A tryptophan on a β-strand, with a helix bearing a tyrosine and an arginine nearby, marked the site we will be looking at. It belonged to a DUF1801 domain-containing protein from Chloroflexota, and the chain used here may be just one domain of that protein.

This was the target: MGTPFDYAVARLINACAYVKTAHDLATKWRLDLTGGFTLDLYFNETLGKYSYTLIQGSERVMGWDNAAHHPGLANFPHHAHRPDGRIVPSRLGGDPKVDLDQVRQEIETFLSARKLPAE

And this was the starting minibinder, 65 residues long: NKAEEAKKIIKEVIDIAKNGGSFTKKEEDKIVARLKELGVKSDSPQMTAVKKIIAIARALKKAAQ

Nobody measured binding; every structure and outcome here came from a predictive model.

The binder met the target with its first and third helices. Each variant carried one substitution and was compared with the template, meaning the best design up to that point.

We began in the binder's third helix, with aspartate in place of Thr48, which rested against the target's Ala22 and Trp29. Predicted binding was far weaker, and the binder could not be placed with confidence. A carboxylate is costly to strip of water, and those two nonpolar neighbours probably offered little in return.

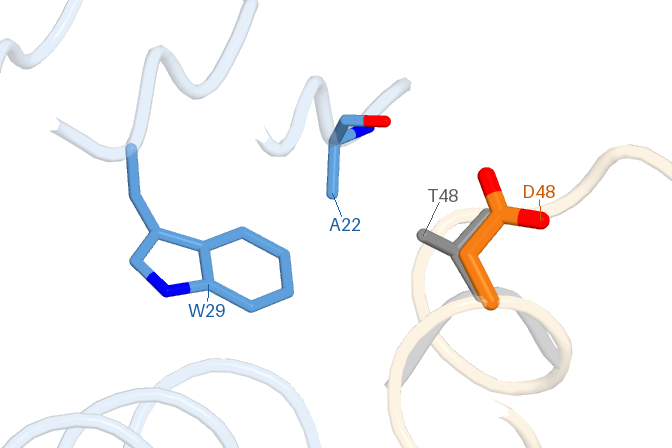
Aspartate in place of Thr48, laid onto the template's pose near Ala22 and Trp29, with the old side chain gray, the new one orange and target residues blue. In every panel, a dashed line is a polar contact in that particular model; a bond that most other predictions lack is treated as absent in the text.

Over in the first helix came valine in place of Ile14, which touched the target's Ala10. This was expected to reduce affinity. No reliable pose emerged, so we can only suppose that the shorter side chain filled the space less well.

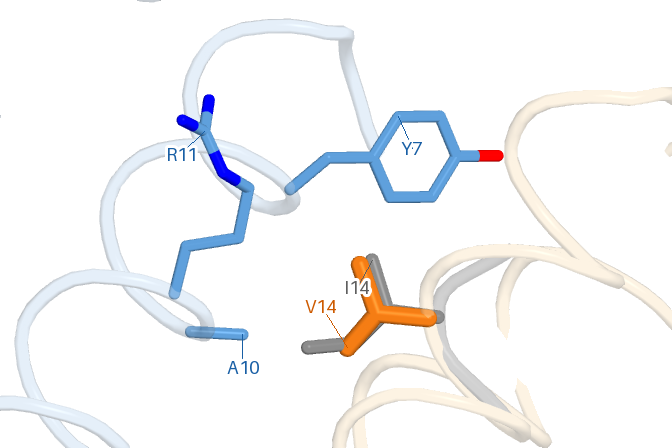
Valine in place of Ile14, with the target's Tyr7, Ala10 and Arg11.

Next was leucine in place of Lys7, a binder residue that lay against the target's Asn14 and hydrogen-bonded to it through the backbone. Predicted binding was weaker. The binder took a different pose, in which the leucine had no consistent partner, suggesting that the lysine had helped to position this helix.

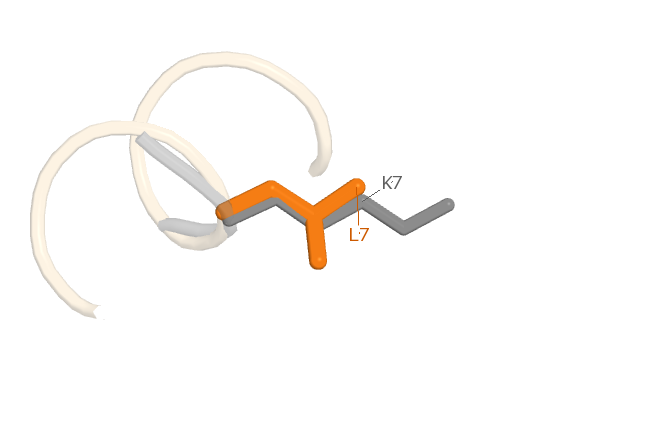
Leucine in place of Lys7, with the template laid onto the variant's pose.

One turn along, the substitution was tyrosine in place of Ile10, another neighbour of the target's Asn14. A large loss of affinity was predicted, with no trustworthy arrangement of the two chains. The aromatic ring may have been too bulky for the space between the helices.

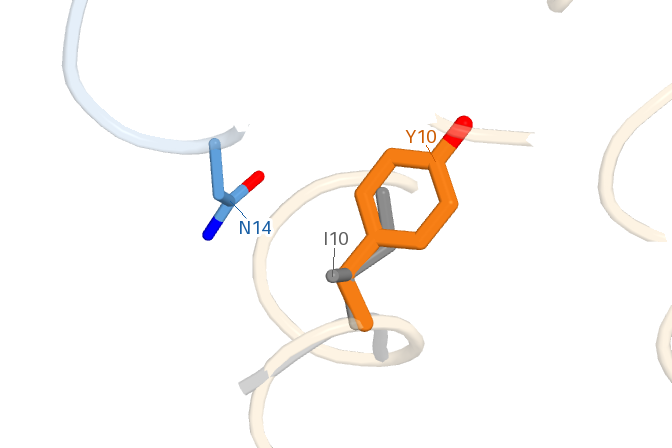
Tyrosine in place of Ile10, beside the target's Asn14.

Then came asparagine in place of Lys11, which only grazed the target's Asn14. Predicted binding was far stronger, and this variant became the template. The asparagine hydrogen-bonded to the target's Arg11 and Asn14, and the binder's Asp15 gained a salt bridge to that arginine. Replacing a positive charge near Arg11 with a compact amide probably explained the gain. It came even though the binder's Thr48 eased away from Trp29 and its Lys18 now sat near the target's Lys97.

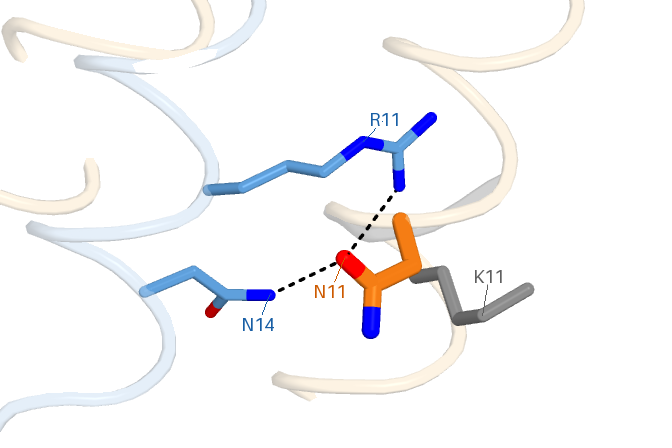
Asparagine in place of Lys11, with the target's Arg11 and Asn14.

On that template we saw valine in place of Lys7, whose contacts with the target's Asn14 were still intact. The substitution was expected to reduce affinity. Valine kept the backbone hydrogen bond but lost the packing. Taken with the leucine variant, this suggested that lysine's long, flexible chain fitted here better than a branched hydrophobic one.

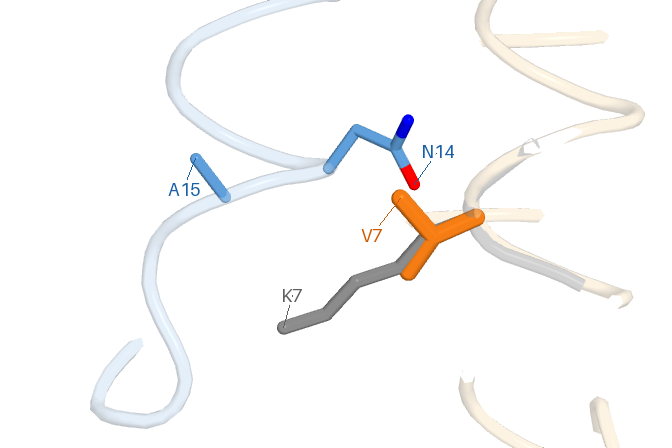
Valine in place of Lys7, near the target's Asn14 and Ala15.

The following variant had tyrosine in place of Pro45, which sat early in the third helix against the target's Val19, Lys20 and Thr21. Binding was predicted to be much weaker, and the pose became uncertain. Proline is compact and constrains the backbone, and losing either property could have mattered.

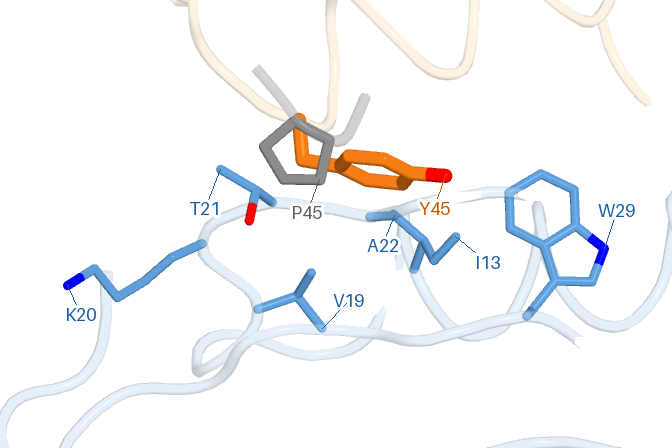
Tyrosine in place of Pro45, with the target's Ile13, Val19 through Ala22, and Trp29.

We then had methionine in place of Thr48, which in this template only brushed the target's Ala22 and Trp29. Predicted binding was weaker. Methionine did settle against both residues, but the binder's Ile56 lost contact with the target's Gly2. These contacts did not clearly explain the result.

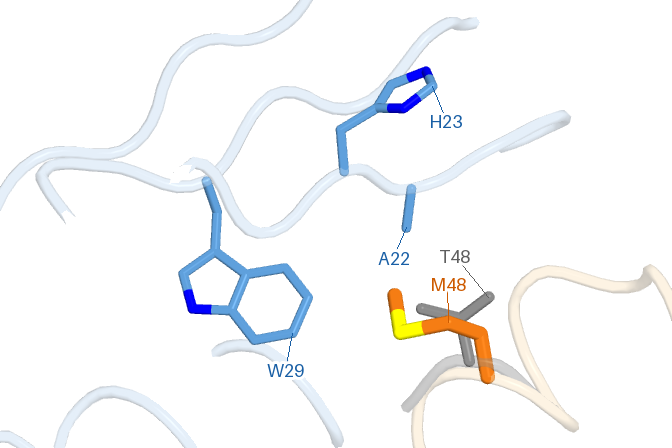
Methionine in place of Thr48, with the target's Ala22, His23 and Trp29.

Further along that helix came valine in place of Ile53, which leaned on the target's Tyr7 and Ala10. This was expected to enhance affinity, and it joined Asn11 in the template. Valine kept only the Tyr7 contact, but the binder's Ala17 now reached that tyrosine too, and Thr48 regained Trp29, while Ile56 left Gly2. The smaller side chain may have let both helices seat more comfortably on the target.

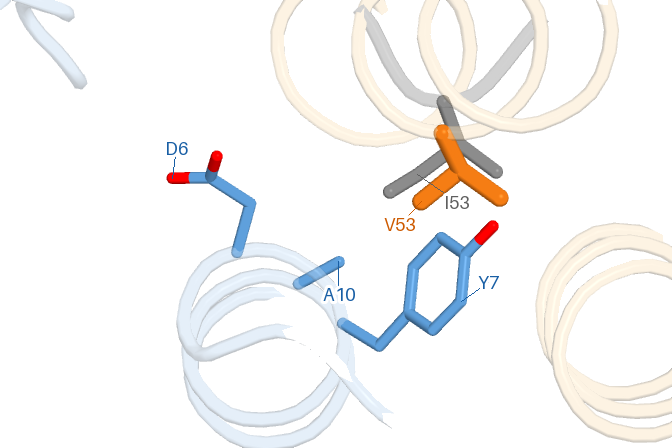
Valine in place of Ile53, with the target's Asp6, Tyr7 and Ala10.

Next door, the substitution was valine in place of Lys52, which lay along the target's Trp29 and Asp24 and formed a salt bridge with the aspartate. Predicted binding came out weaker. Valine still touched the tryptophan but offered Asp24 nothing, and that missing polar partner was the likely cost.

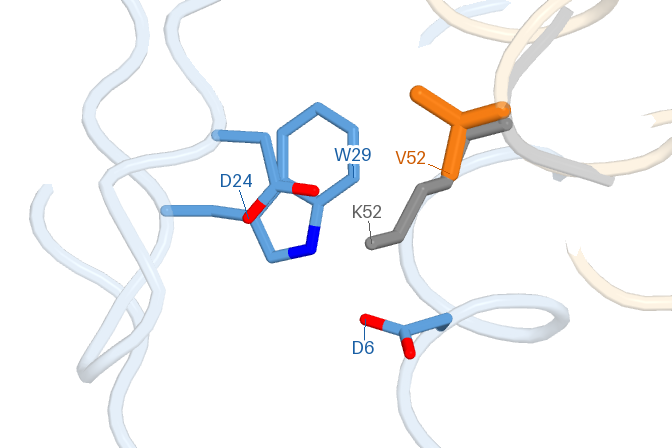
Valine in place of Lys52, with the target's Asp6, Asp24 and Trp29.

Another variant put isoleucine in place of Ala49, whose methyl group nestled against the target's Ala10 and Ile13. The expected effect was reduced affinity. Isoleucine kept both contacts and reached the target's Asn14, and the binder's Ile56 recovered Gly2. However, Pro45 lost the target's Thr21, and Thr48 lost Trp29. The added bulk seemed to lever that end of the helix away from the target's strands.

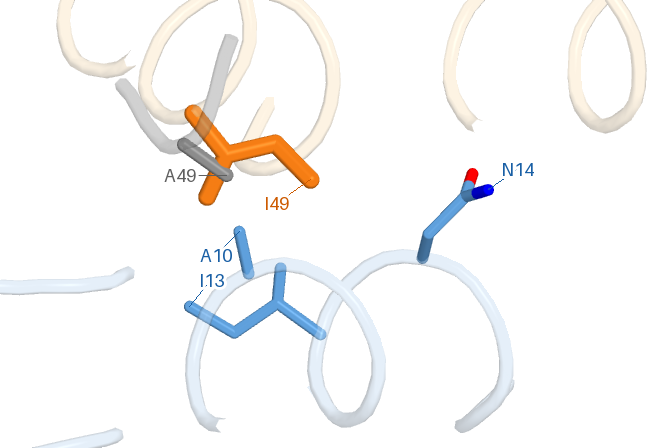
Isoleucine in place of Ala49, with the target's Ala10, Ile13 and Asn14.

Aspartate in place of Thr48 then came up again, now on the template carrying Asn11 and Val53, where the threonine contacted the target's Ala22 and Trp29. Once more, predicted binding was far weaker and no dependable pose was found. Seeing this in two backgrounds strengthened the inference that the spot was unsuited to a short, charged side chain.

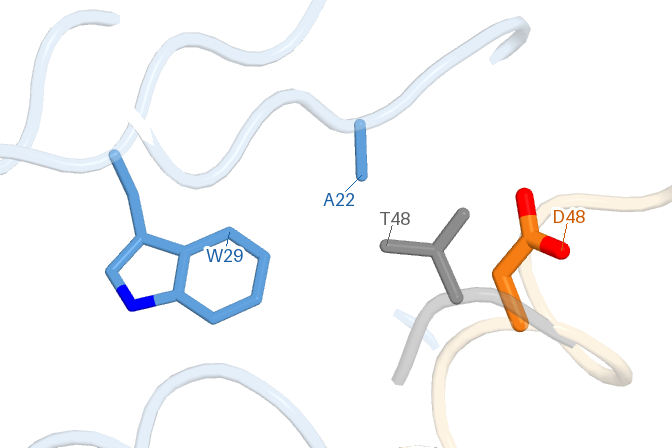
Aspartate in place of Thr48, beside the target's Ala22 and Trp29.

Back in the first helix we had glutamate in place of Lys18, which touched the target's Thr3 and Tyr7 and lay close to Arg11. Predicted binding was stronger, and the substitution was carried into the template. Glutamate preserved the packing and formed salt bridges with the target's Arg11 and Lys97, although the binder's Asn11 gave up its hydrogen bond to the arginine. Turning repulsion into attraction most likely outweighed that loss.

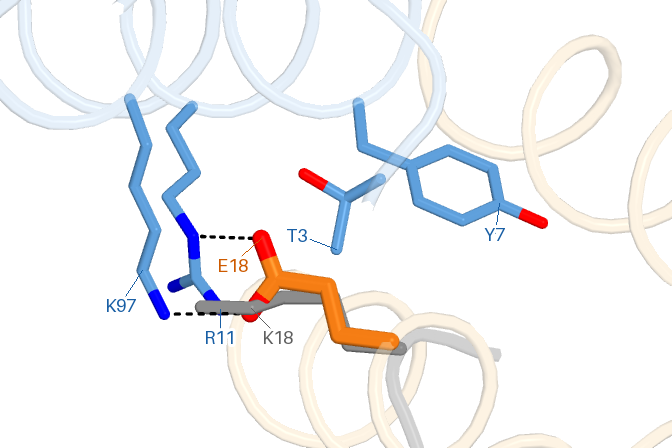
Glutamate in place of Lys18, with the target's Thr3, Tyr7, Arg11 and Lys97.

Then came glutamine in place of Ile14, which by now rested on the target's Ala10 and Arg11. It was expected to reduce affinity. Glutamine held those contacts and hydrogen-bonded to the backbone of the target's Tyr7, and the binder's Asn11 regained its bond to Arg11. But the binder's Lys7 lost its backbone bond to Asn14, and Glu18 its bridge to Lys97. Together with the earlier valine, this suggested that both the size and the nonpolar character of isoleucine mattered.

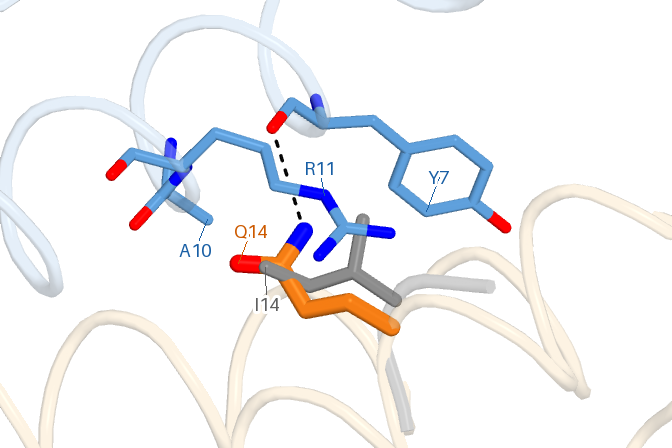
Glutamine in place of Ile14, with the target's Tyr7, Ala10 and Arg11.

The next variant carried asparagine in place of Lys52, which touched the target's Asp6 and Trp29 and paired with Asp24. Predicted binding was about the same, so the template kept its lysine. Asparagine hydrogen-bonded to Asp24 and stayed against Trp29. A neutral hydrogen bond could apparently stand in for the salt bridge, something valine had been unable to supply.

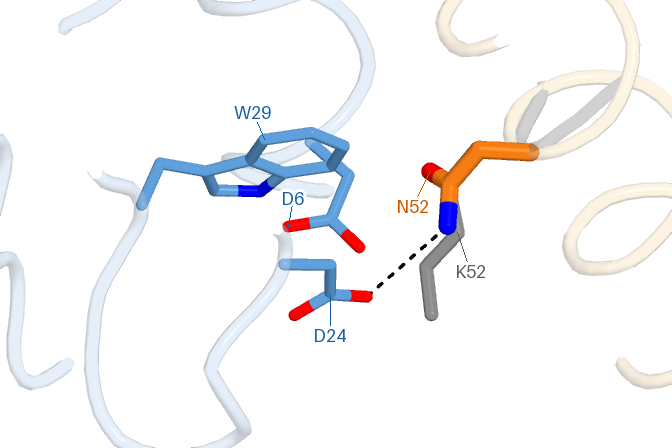
Asparagine in place of Lys52, with the target's Asp6, Asp24 and Trp29.

We also saw glutamine in place of Thr48, whose partner in this template was the target's Trp29. Expected affinity was essentially unchanged, and threonine stayed. Glutamine lay against the target's Ala22 and hydrogen-bonded to its backbone, while the binder's Pro45 lost Thr21 and Lys52 lost Asp6. The gains and losses plausibly cancelled.

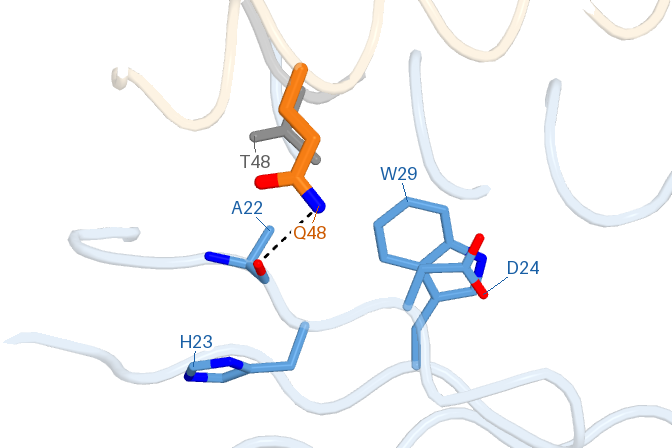
Glutamine in place of Thr48, with the target's Ala22, His23, Asp24 and Trp29.

The best design overall therefore had asparagine in place of Lys11, glutamate in place of Lys18 and valine in place of Ile53. Its interface was modelled with confidence, and its predicted binding was far stronger than that of the starting design.

This was its sequence: NKAEEAKKIINEVIDIAENGGSFTKKEEDKIVARLKELGVKSDSPQMTAVKKVIAIARALKKAAQ

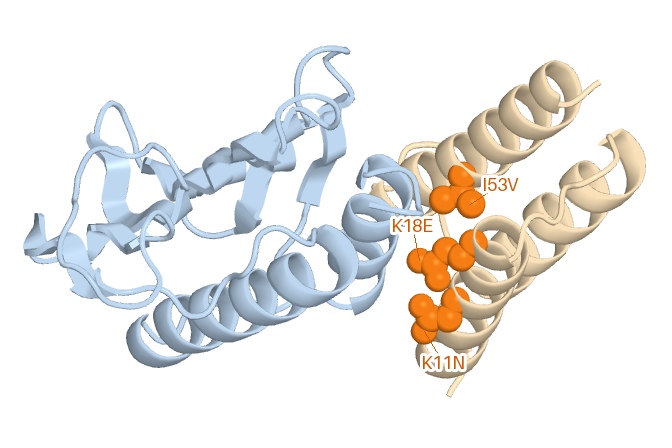
The whole final complex, with the target pale blue, the binder pale orange, and the side chains of Asn11, Glu18 and Val53 as orange spheres.

So what did this target want from a binder? Along the first helix, the predictions favored a small amide at position 11 to hydrogen-bond with the target's Asn14, and acidic residues at 15 and 18 facing Arg11, with the glutamate also reaching Lys97. Around these they favored keeping lysine at 7 and isoleucine at 10 and 14. Along the third helix, they preferred compact side chains: proline at 45 against the target's Val19 to Thr21, alanine at 49 against Ala10 and Ile13, and valine at 53 against Tyr7. Near the target's tryptophan, they favored an uncharged polar residue at 48, threonine or glutamine, and a lysine or asparagine at 52 that could lie on Trp29 while engaging Asp24.

The things to avoid, on these predictions, were lysine at binder positions 11 and 18, extra bulk at 10, 45 and 49, leucine or valine at 7, a shorter or polar residue at 14, and valine at 52. At position 48, they argued against methionine and, much more strongly, against aspartate.